Biochemist: The target is a DUF3127 domain-containing protein from Oscillospiraceae: MKVIGFRKSSFKGDDGQTVSGVNLFLTEKCEKGEGQSCDRVYITDQRLTACGYTPKIGDEVKLEYNRYGKCSGVRLAKF

The starting nanobody is: QVQLVETGGGLVQPGGSLRLSCTASGFTFDDYVMTWYRQAPGKQRELVAVINDSGTRTNYTDSVRGRFTISRDNTKNMVYLQMNSLKPEDTAVYYCNVENSSSWGQGTQVTVSS

Structure prediction before any mutation:
């Protein structure tokens, strides 16, 4: 998926704590369709730090998900 | 409520080793990133190490890279910090924390002195 944008975002979590992270805006070719599909994926700052990814426009990335469906990591795809 | 209990600190000579443990409760442990921080007297709390939810990805502040190892056991709700080649500059109170939590434990004191 290609990163076409990102935005810092903070919100209150279920126990009142501030959750800080980034919304990634991503595209890829629409499989079995036409044009491109678009996704917005939220990832916390601490997850970005753990995987060593710094958001940059134009990056080709692979998303990793945990068994609860959260995006748990981002890595650069091979070029 | 998030509860975090740090143990394993102590007094050690330069070049020595310690293993810190953190027991976590009050949240779904394997869904969250865990972090070790430290705070020396008169200094701001600083990041030491971070581990992702599954334990497959880690990162470290430069001053500890190669000497400290973060790990976790998701079956026991535990996170660890193995500290090797300790230096006087590592003297601090060490805290674990869960991703984006404002809840802190009491920490565990690490003192590196000859």

Structural biologist: Every structure and outcome here is predicted, and none is measured.

Biochemist: Numbering sequentially along each chain, do aspartate 30 to tryptophan, asparagine 59 to proline, valine 98 to asparagine and asparagine 100 to histidine together make this binder stickier?

Structural biologist: No, it is predicted to be less sticky. In the parent, Asp30 forms a salt bridge with target Arg67 and a hydrogen bond to target Tyr68, while Asn59 bonds to the backbone of target Thr49. Tryptophan lacks the charge and proline the polar side chain, but the mutant has no reliable pose, so the cause is uncertain.

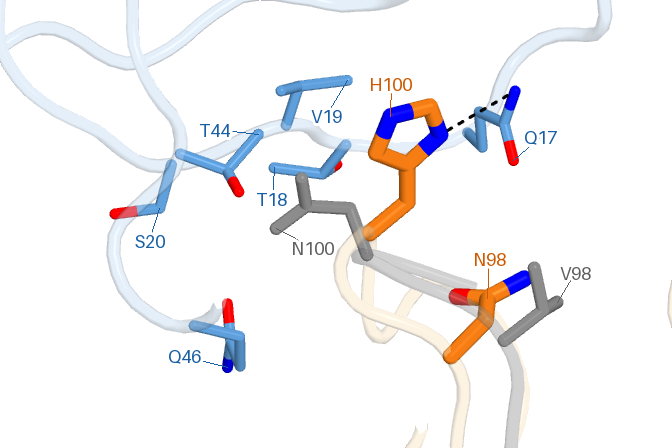
Asparagine 100 to histidine and valine 98 to asparagine near target Val19 and Thr44, with old side chains gray, new ones orange and target residues blue. Dashes in these pictures mark polar contacts in a single prediction; only those that persist from model to model count as bonds in the text.

Biochemist: Should I prioritize valine 50 to proline?

Structural biologist: Not in this parent, as predicted binding falls sharply. Val50, in the binder's CDR2, rests against Thr49 and Ala50 on a target helix. Proline restricts the backbone and removes an amide hydrogen, which may disturb that fit here, though no dependable complex emerges to show it.

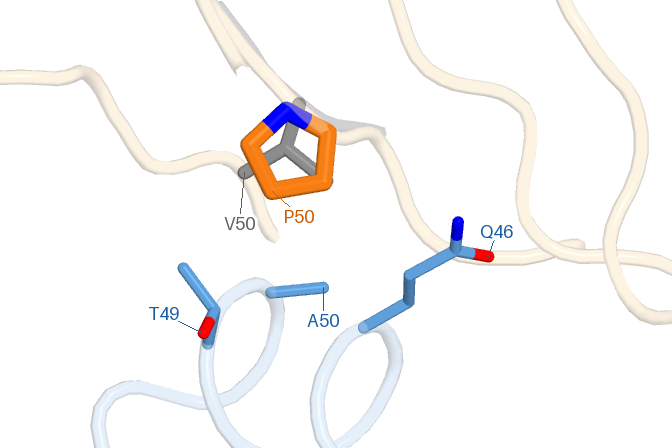
Valine 50 to proline beside target Gln46, Thr49 and Ala50.

Biochemist: Would I regret ordering aspartate 31 to glutamate, arginine 57 to methionine, threonine 58 to lysine and serine 102 to glutamate?

Structural biologist: No, modelled binding improves, and this mutant becomes the parent. Binder Arg57 pairs with target Glu64 but also sits near the like charge of target Arg75. Methionine lies across target Cys51, Glu64, Gly73 and Arg75, plausibly keeping the packing without the repulsion. Glu31 retains the salt bridge to target Lys70 but loses a hydrogen bond to target Asn66. Glu102 settles against target Gln17, and Lys58, like the threonine, only grazes target Ala50. No single mutation can take the credit.

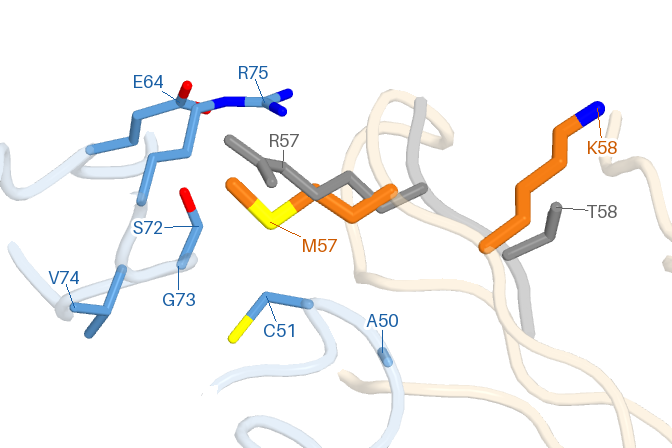
Arginine 57 to methionine and threonine 58 to lysine near target Ala50, Cys51, Glu64 and Arg75.

Biochemist: Would aspartate 53 to serine be worth keeping?

Structural biologist: No, computed binding declines. Asp53 in CDR2 makes a salt bridge to target Arg47, hydrogen bonds to target Asn66 and touches target Ser72. The shorter, neutral serine holds no lasting contact. Binder Glu31 also loses its bridge to target Lys70, suggesting that Asp53 steadies the wider interface.

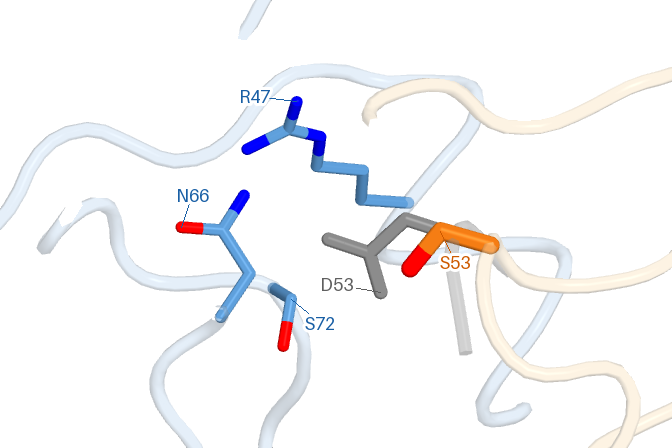
Aspartate 53 to serine with target Arg47, Asn66 and Ser72.

Biochemist: Which way does binding move with valine 33 to lysine, valine 50 to isoleucine, threonine 56 to arginine and asparagine 100 to serine?

Structural biologist: Steeply downward in the prediction. Val33 in CDR1 sits against target Gln46 and Arg47, and binder Thr56 lies at the edge of target Glu64 and Arg75. Both positions would now bring positive charge toward a target arginine. Repulsion is only an inference, since this mutant cannot be placed with confidence.

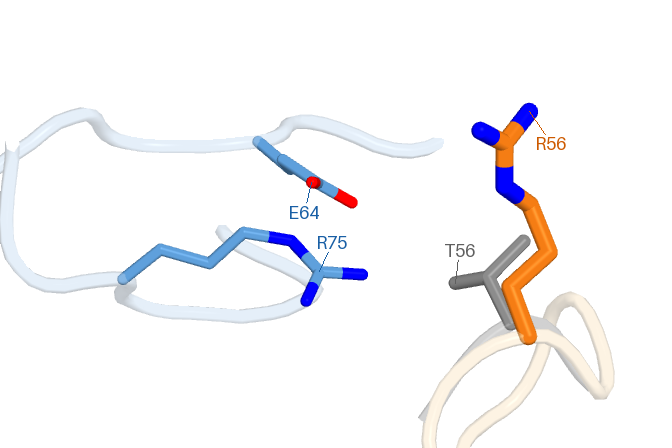
Threonine 56 to arginine, overlaid on the parent's pose, near target Glu64 and Arg75.

Biochemist: Does glutamate 99 to serine make the binder stickier?

Structural biologist: No, it is expected to be far less sticky. Glu99 in CDR3 forms a salt bridge with target Arg47, hydrogen bonds to target Thr44 and leans on target Gln46. Serine has neither the reach nor the charge, and this mutation alone leaves no convincing pose, so Glu99 looks like an anchor.

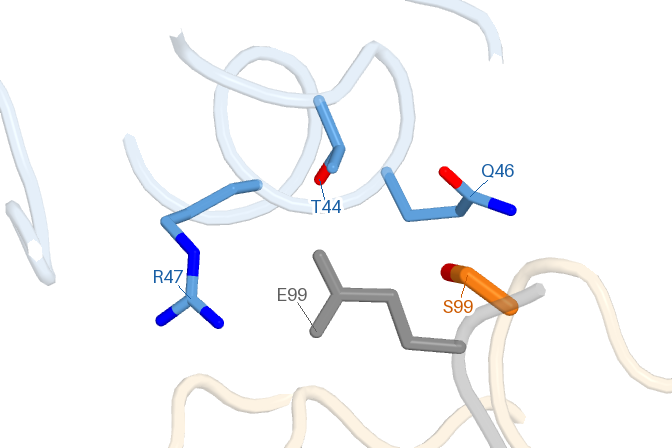
Glutamate 99 to serine, overlaid on the parent's pose, with target Thr44, Gln46 and Arg47.

Biochemist: Should glutamate 102 to aspartate be a priority?

Structural biologist: There is no particular reason, as predicted binding is about the same. The shorter acid only brushes target Gln17, while binder Asn100 gains a backbone hydrogen bond to that residue. The changes may offset each other, and the parent keeps Glu102.

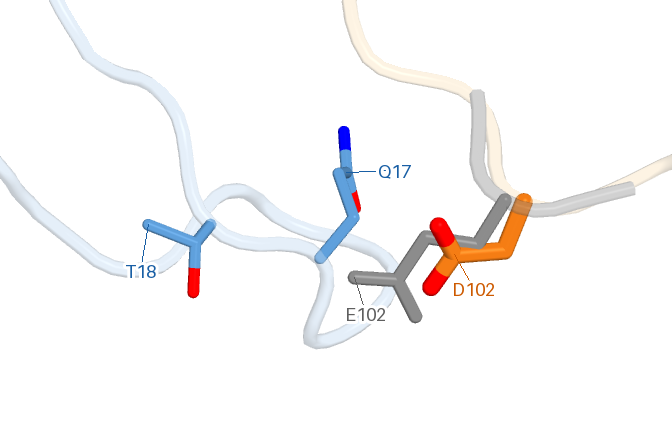
Glutamate 102 to aspartate beside target Gln17 and Thr18.

Biochemist: Would I regret ordering aspartate 30 to leucine, asparagine 52 to isoleucine, aspartate 53 to glutamine and lysine 58 to methionine?

Structural biologist: Probably, since modelled binding gets much worse. The mutant gives up the acids that pair with target Arg67 and Arg47, and its position on the target becomes uncertain. Binder Asn52 and Lys58 make only glancing contact in the parent, so the lost charges are the likelier cause.

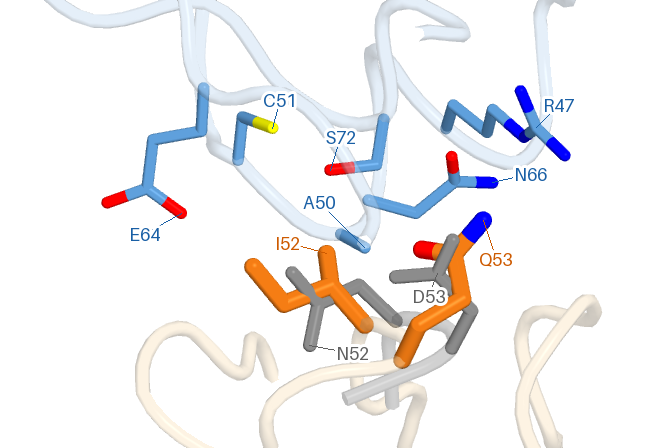
Aspartate 53 to glutamine and asparagine 52 to isoleucine near target Arg47, Ala50, Asn66 and Ser72.

Biochemist: If I adopt aspartate 53 to arginine, is it worth keeping?

Structural biologist: No, predicted binding declines severely. The binder's partner for target Arg47 becomes a long side chain with the same positive charge. There is no trustworthy pose, but repulsion and crowding could explain why it fares worse than serine.

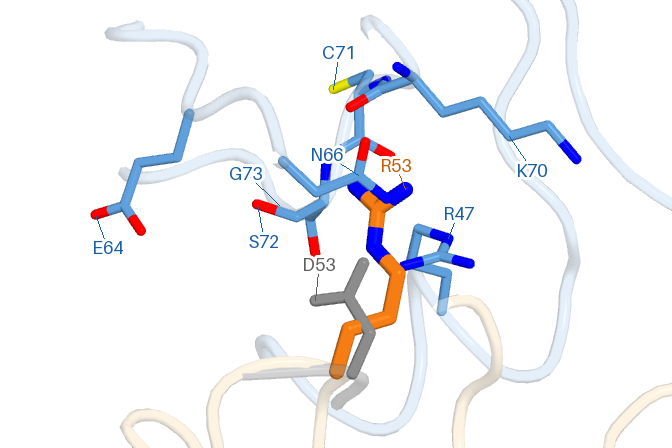
Aspartate 53 to arginine, overlaid on the parent's pose, among target Arg47, Asn66, Lys70 and Ser72.

Biochemist: Where does binding go with aspartate 30 to glycine, valine 33 to isoleucine, valine 50 to arginine and asparagine 52 to serine?

Structural biologist: Far downward, as computed. Glycine cannot bridge to target Arg67, and both binder valines lie against the target helix, where an arginine in particular may be hard to accommodate. The complex is too uncertain to separate these effects.

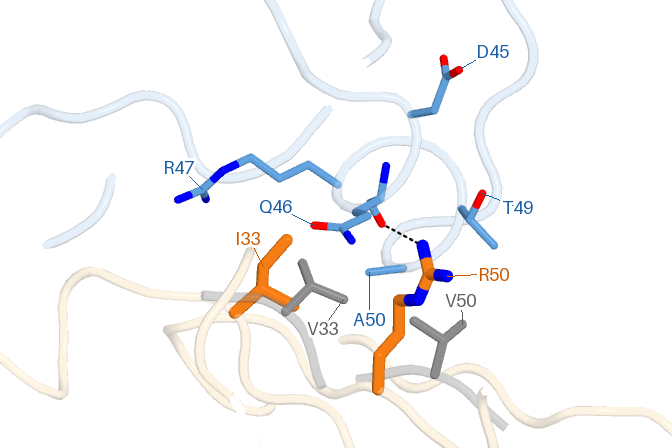
Valine 50 to arginine and valine 33 to isoleucine near target Gln46, Arg47, Thr49 and Ala50.

Biochemist: Is the binder stickier with aspartate 30 to asparagine, asparagine 100 to aspartate, serine 101 to threonine and glutamate 102 to glycine?

Structural biologist: No, it is predicted to be much less sticky, with no settled pose. Asn30 keeps roughly the shape of aspartate but drops the charge facing target Arg67. The CDR3 mutations also alter the side chains touching target Val19 and Gln17, so the loss cannot be pinned on position 30.

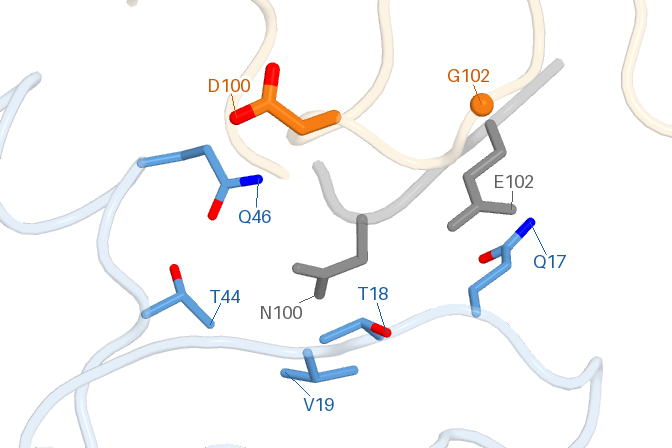
Asparagine 100 to aspartate and glutamate 102 to glycine, overlaid on the parent's pose, near target Gln17 and Val19.

Biochemist: Should I prioritize valine 50 to isoleucine on its own?

Structural biologist: Not particularly, because computed binding hardly changes, and the parent stands. Isoleucine keeps the contacts with target Thr49 and Ala50 and reaches target Gln46, which also gains a backbone hydrogen bond with binder Asn100. The extra contacts bring no evident benefit. They come at no evident cost either, so isoleucine alone does not explain the earlier drop in the mutant carrying Lys33.

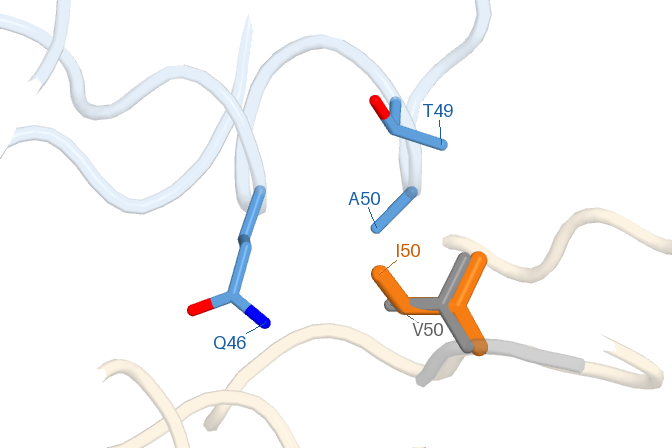
Valine 50 to isoleucine beside target Gln46, Thr49 and Ala50.

Biochemist: Is aspartate 53 to tyrosine something I'd regret ordering?

Structural biologist: Probably, as expected binding is far worse. A bulky, neutral ring replaces the small acid among target Arg47, Asn66 and Ser72, and no clear binding mode remains. Taken with serine and arginine, this suggests that the site needs both negative charge and compact size.

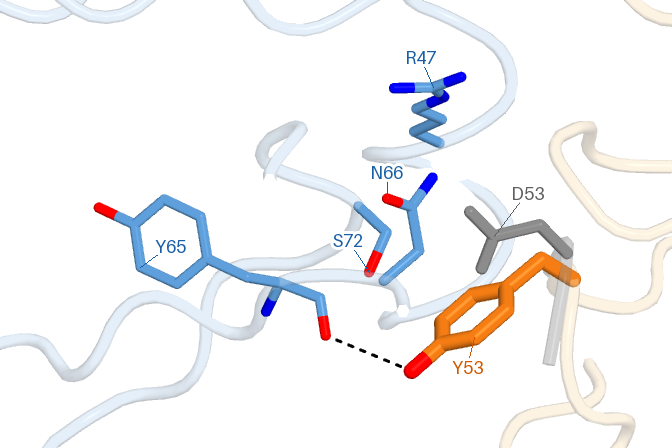
Aspartate 53 to tyrosine with target Arg47, Tyr65, Asn66 and Ser72.

Biochemist: Would glutamate 31 to valine, asparagine 52 to leucine, asparagine 59 to serine and glutamate 99 to proline be worth keeping?

Structural biologist: No, modelled binding declines greatly, and the pose is unreliable. The acids that pair with target Lys70 and Arg47 are gone, and Ser59 may not reach the backbone of target Thr49. Given the serine mutant at binder position 99, losing that glutamate could be enough.

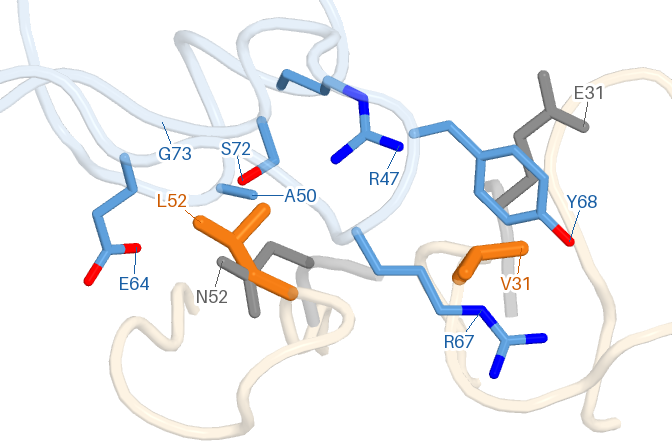
Glutamate 31 to valine and asparagine 52 to leucine near target Arg47, Ala50, Tyr68 and Ser72.

Biochemist: Which direction does binding take with glutamate 31 to leucine, asparagine 52 to aspartate, asparagine 100 to aspartate and serine 101 to aspartate?

Structural biologist: The prediction is sharply downward. Leucine cannot pair with target Lys70, and the new aspartates sit close in sequence to the binder's own Asp53 and Glu99, where they may repel. Without a credible pose that is conjecture, but extra acid is evidently no guarantee against this basic patch.

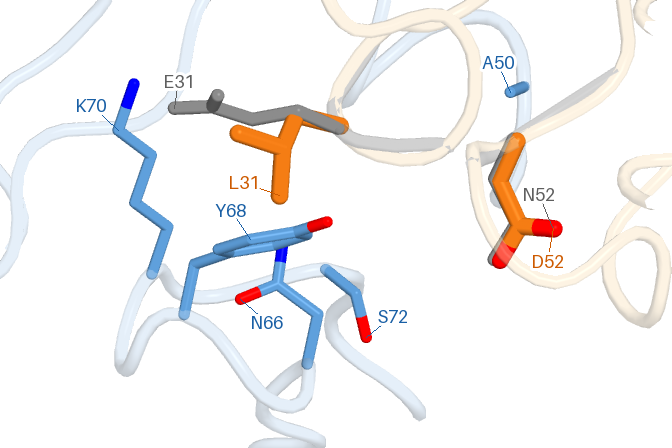
Glutamate 31 to leucine and asparagine 52 to aspartate, overlaid on the parent's pose, near target Tyr68, Lys70 and Ser72.

Biochemist: Does valine 50 to proline make the current parent stickier?

Structural biologist: Yes, it is predicted to be stickier, and it becomes the new parent. Proline rests on target Thr49 and Ala50 as valine does. Binder Lys58 gains a hydrogen bond with target Ala50, backbone to backbone, while Glu31 loses its salt bridge to target Lys70, so the binder may sit a little differently. The same mutation is very damaging in the starting sequence. Its effect therefore seems to depend on the mutations at 31, 57, 58 and 102, though the contacts do not say which.

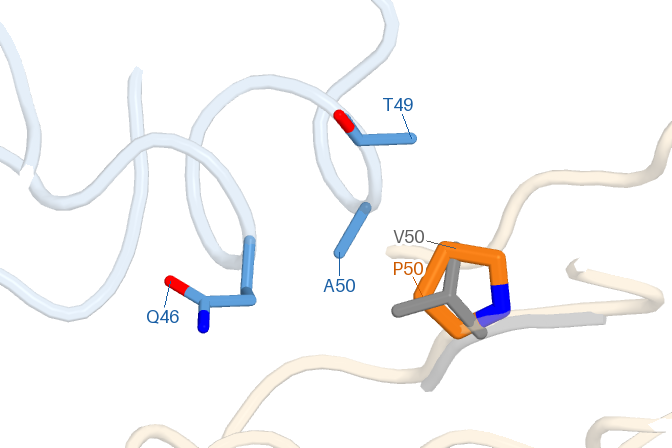
Valine 50 to proline with target Gln46, Thr49 and Ala50.

Biochemist: Should I prioritize threonine 28 to valine, valine 33 to isoleucine, threonine 56 to serine and asparagine 100 to tyrosine?

Structural biologist: No, computed binding falls a long way. In this parent Thr28 skims target Tyr68 and Thr56 hydrogen bonds to target Glu64. Val33 meets target Gln46 and Arg47, and Asn100 meets target Val19. Enlarging these last two may crowd the area around binder Glu99, but the mutant's placement is too doubtful to tell.

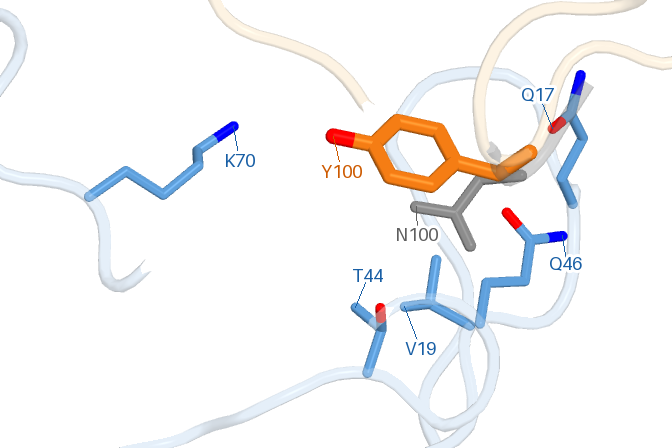
Asparagine 100 to tyrosine near target Gln17, Val19, Thr44 and Gln46.

Biochemist: Would I regret ordering glutamate 31 to asparagine?

Structural biologist: No, predicted binding improves, and the mutation is carried forward. Glu31 has no salt bridge in this parent, so its charge may be doing little. Asn31 keeps the backbone hydrogen bond to target Arg47 and the contact with target Tyr68, and adds a hydrogen bond to target Asn66 and a backbone one to target Lys70. Binder Thr28 also closes onto target Tyr68. The shorter amide seems to let CDR1 fit this target loop more snugly.

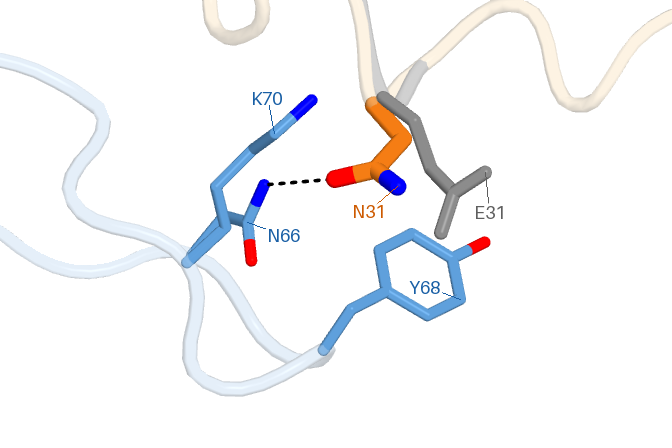
Glutamate 31 to asparagine with target Asn66, Tyr68 and Lys70.

Biochemist: Would proline 50 to alanine be worth keeping?

Structural biologist: Not especially, as modelled binding barely changes, so proline stays. Alanine touches target Ala50 but lets go of target Thr49, which binder Leu47 now covers, and binder Thr56 gains a hydrogen bond to target Glu64. The proline ring itself appears dispensable.

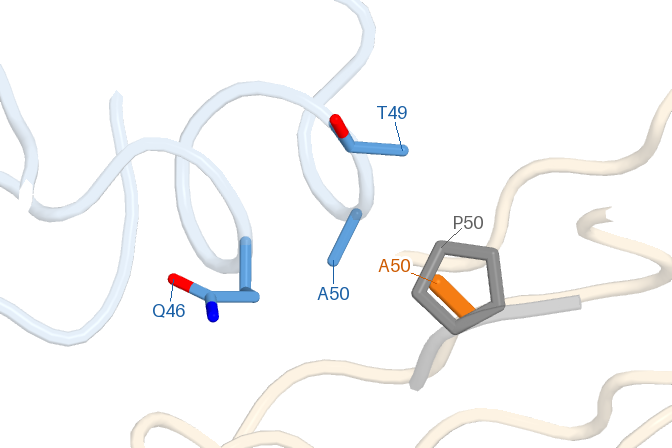
Proline 50 to alanine beside target Gln46, Thr49 and Ala50.

Biochemist: Which design is best overall?

Structural biologist: The one carrying aspartate 31 to asparagine, valine 50 to proline, arginine 57 to methionine, threonine 58 to lysine and serine 102 to glutamate. It is predicted to bind far better than the start, with moderate confidence in its interface. Its sequence is: QVQLVETGGGLVQPGGSLRLSCTASGFTFDNYVMTWYRQAPGKQRELVAPINDSGTMKNYTDSVRGRFTISRDNTKNMVYLQMNSLKPEDTAVYYCNVENSESWGQGTQVTVSS

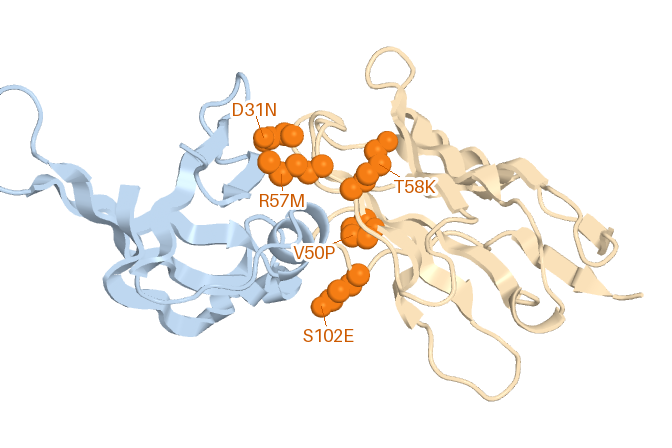
The final complex, with the target pale blue, the binder pale orange and side chains that differ from the start as orange spheres.

Biochemist: What does this target want from a binder?

Structural biologist: Above all, the predictions favor acids around target Arg47, supplied by binder Asp53 and Glu99. They also favor keeping Asp30 opposite target Arg67 and Val33 against the target helix, though that evidence comes only from combined mutations. Along the target loop bearing Asn66, Tyr68 and Lys70, they prefer a short hydrogen-bonding residue such as asparagine at binder position 31.

Binder position 50 suits a small or medium nonpolar side chain, with proline favored only in the altered background. That background includes a neutral, flexible Met57 near target Cys51 and Arg75, along with Lys58 and Glu102, whose separate contributions are unknown. The predictions argue against removing the anchoring acids or putting bulk or positive charge at position 53 and, more tentatively, against placing basic residues beside the target's arginines or clustering extra acids beside the binder's own.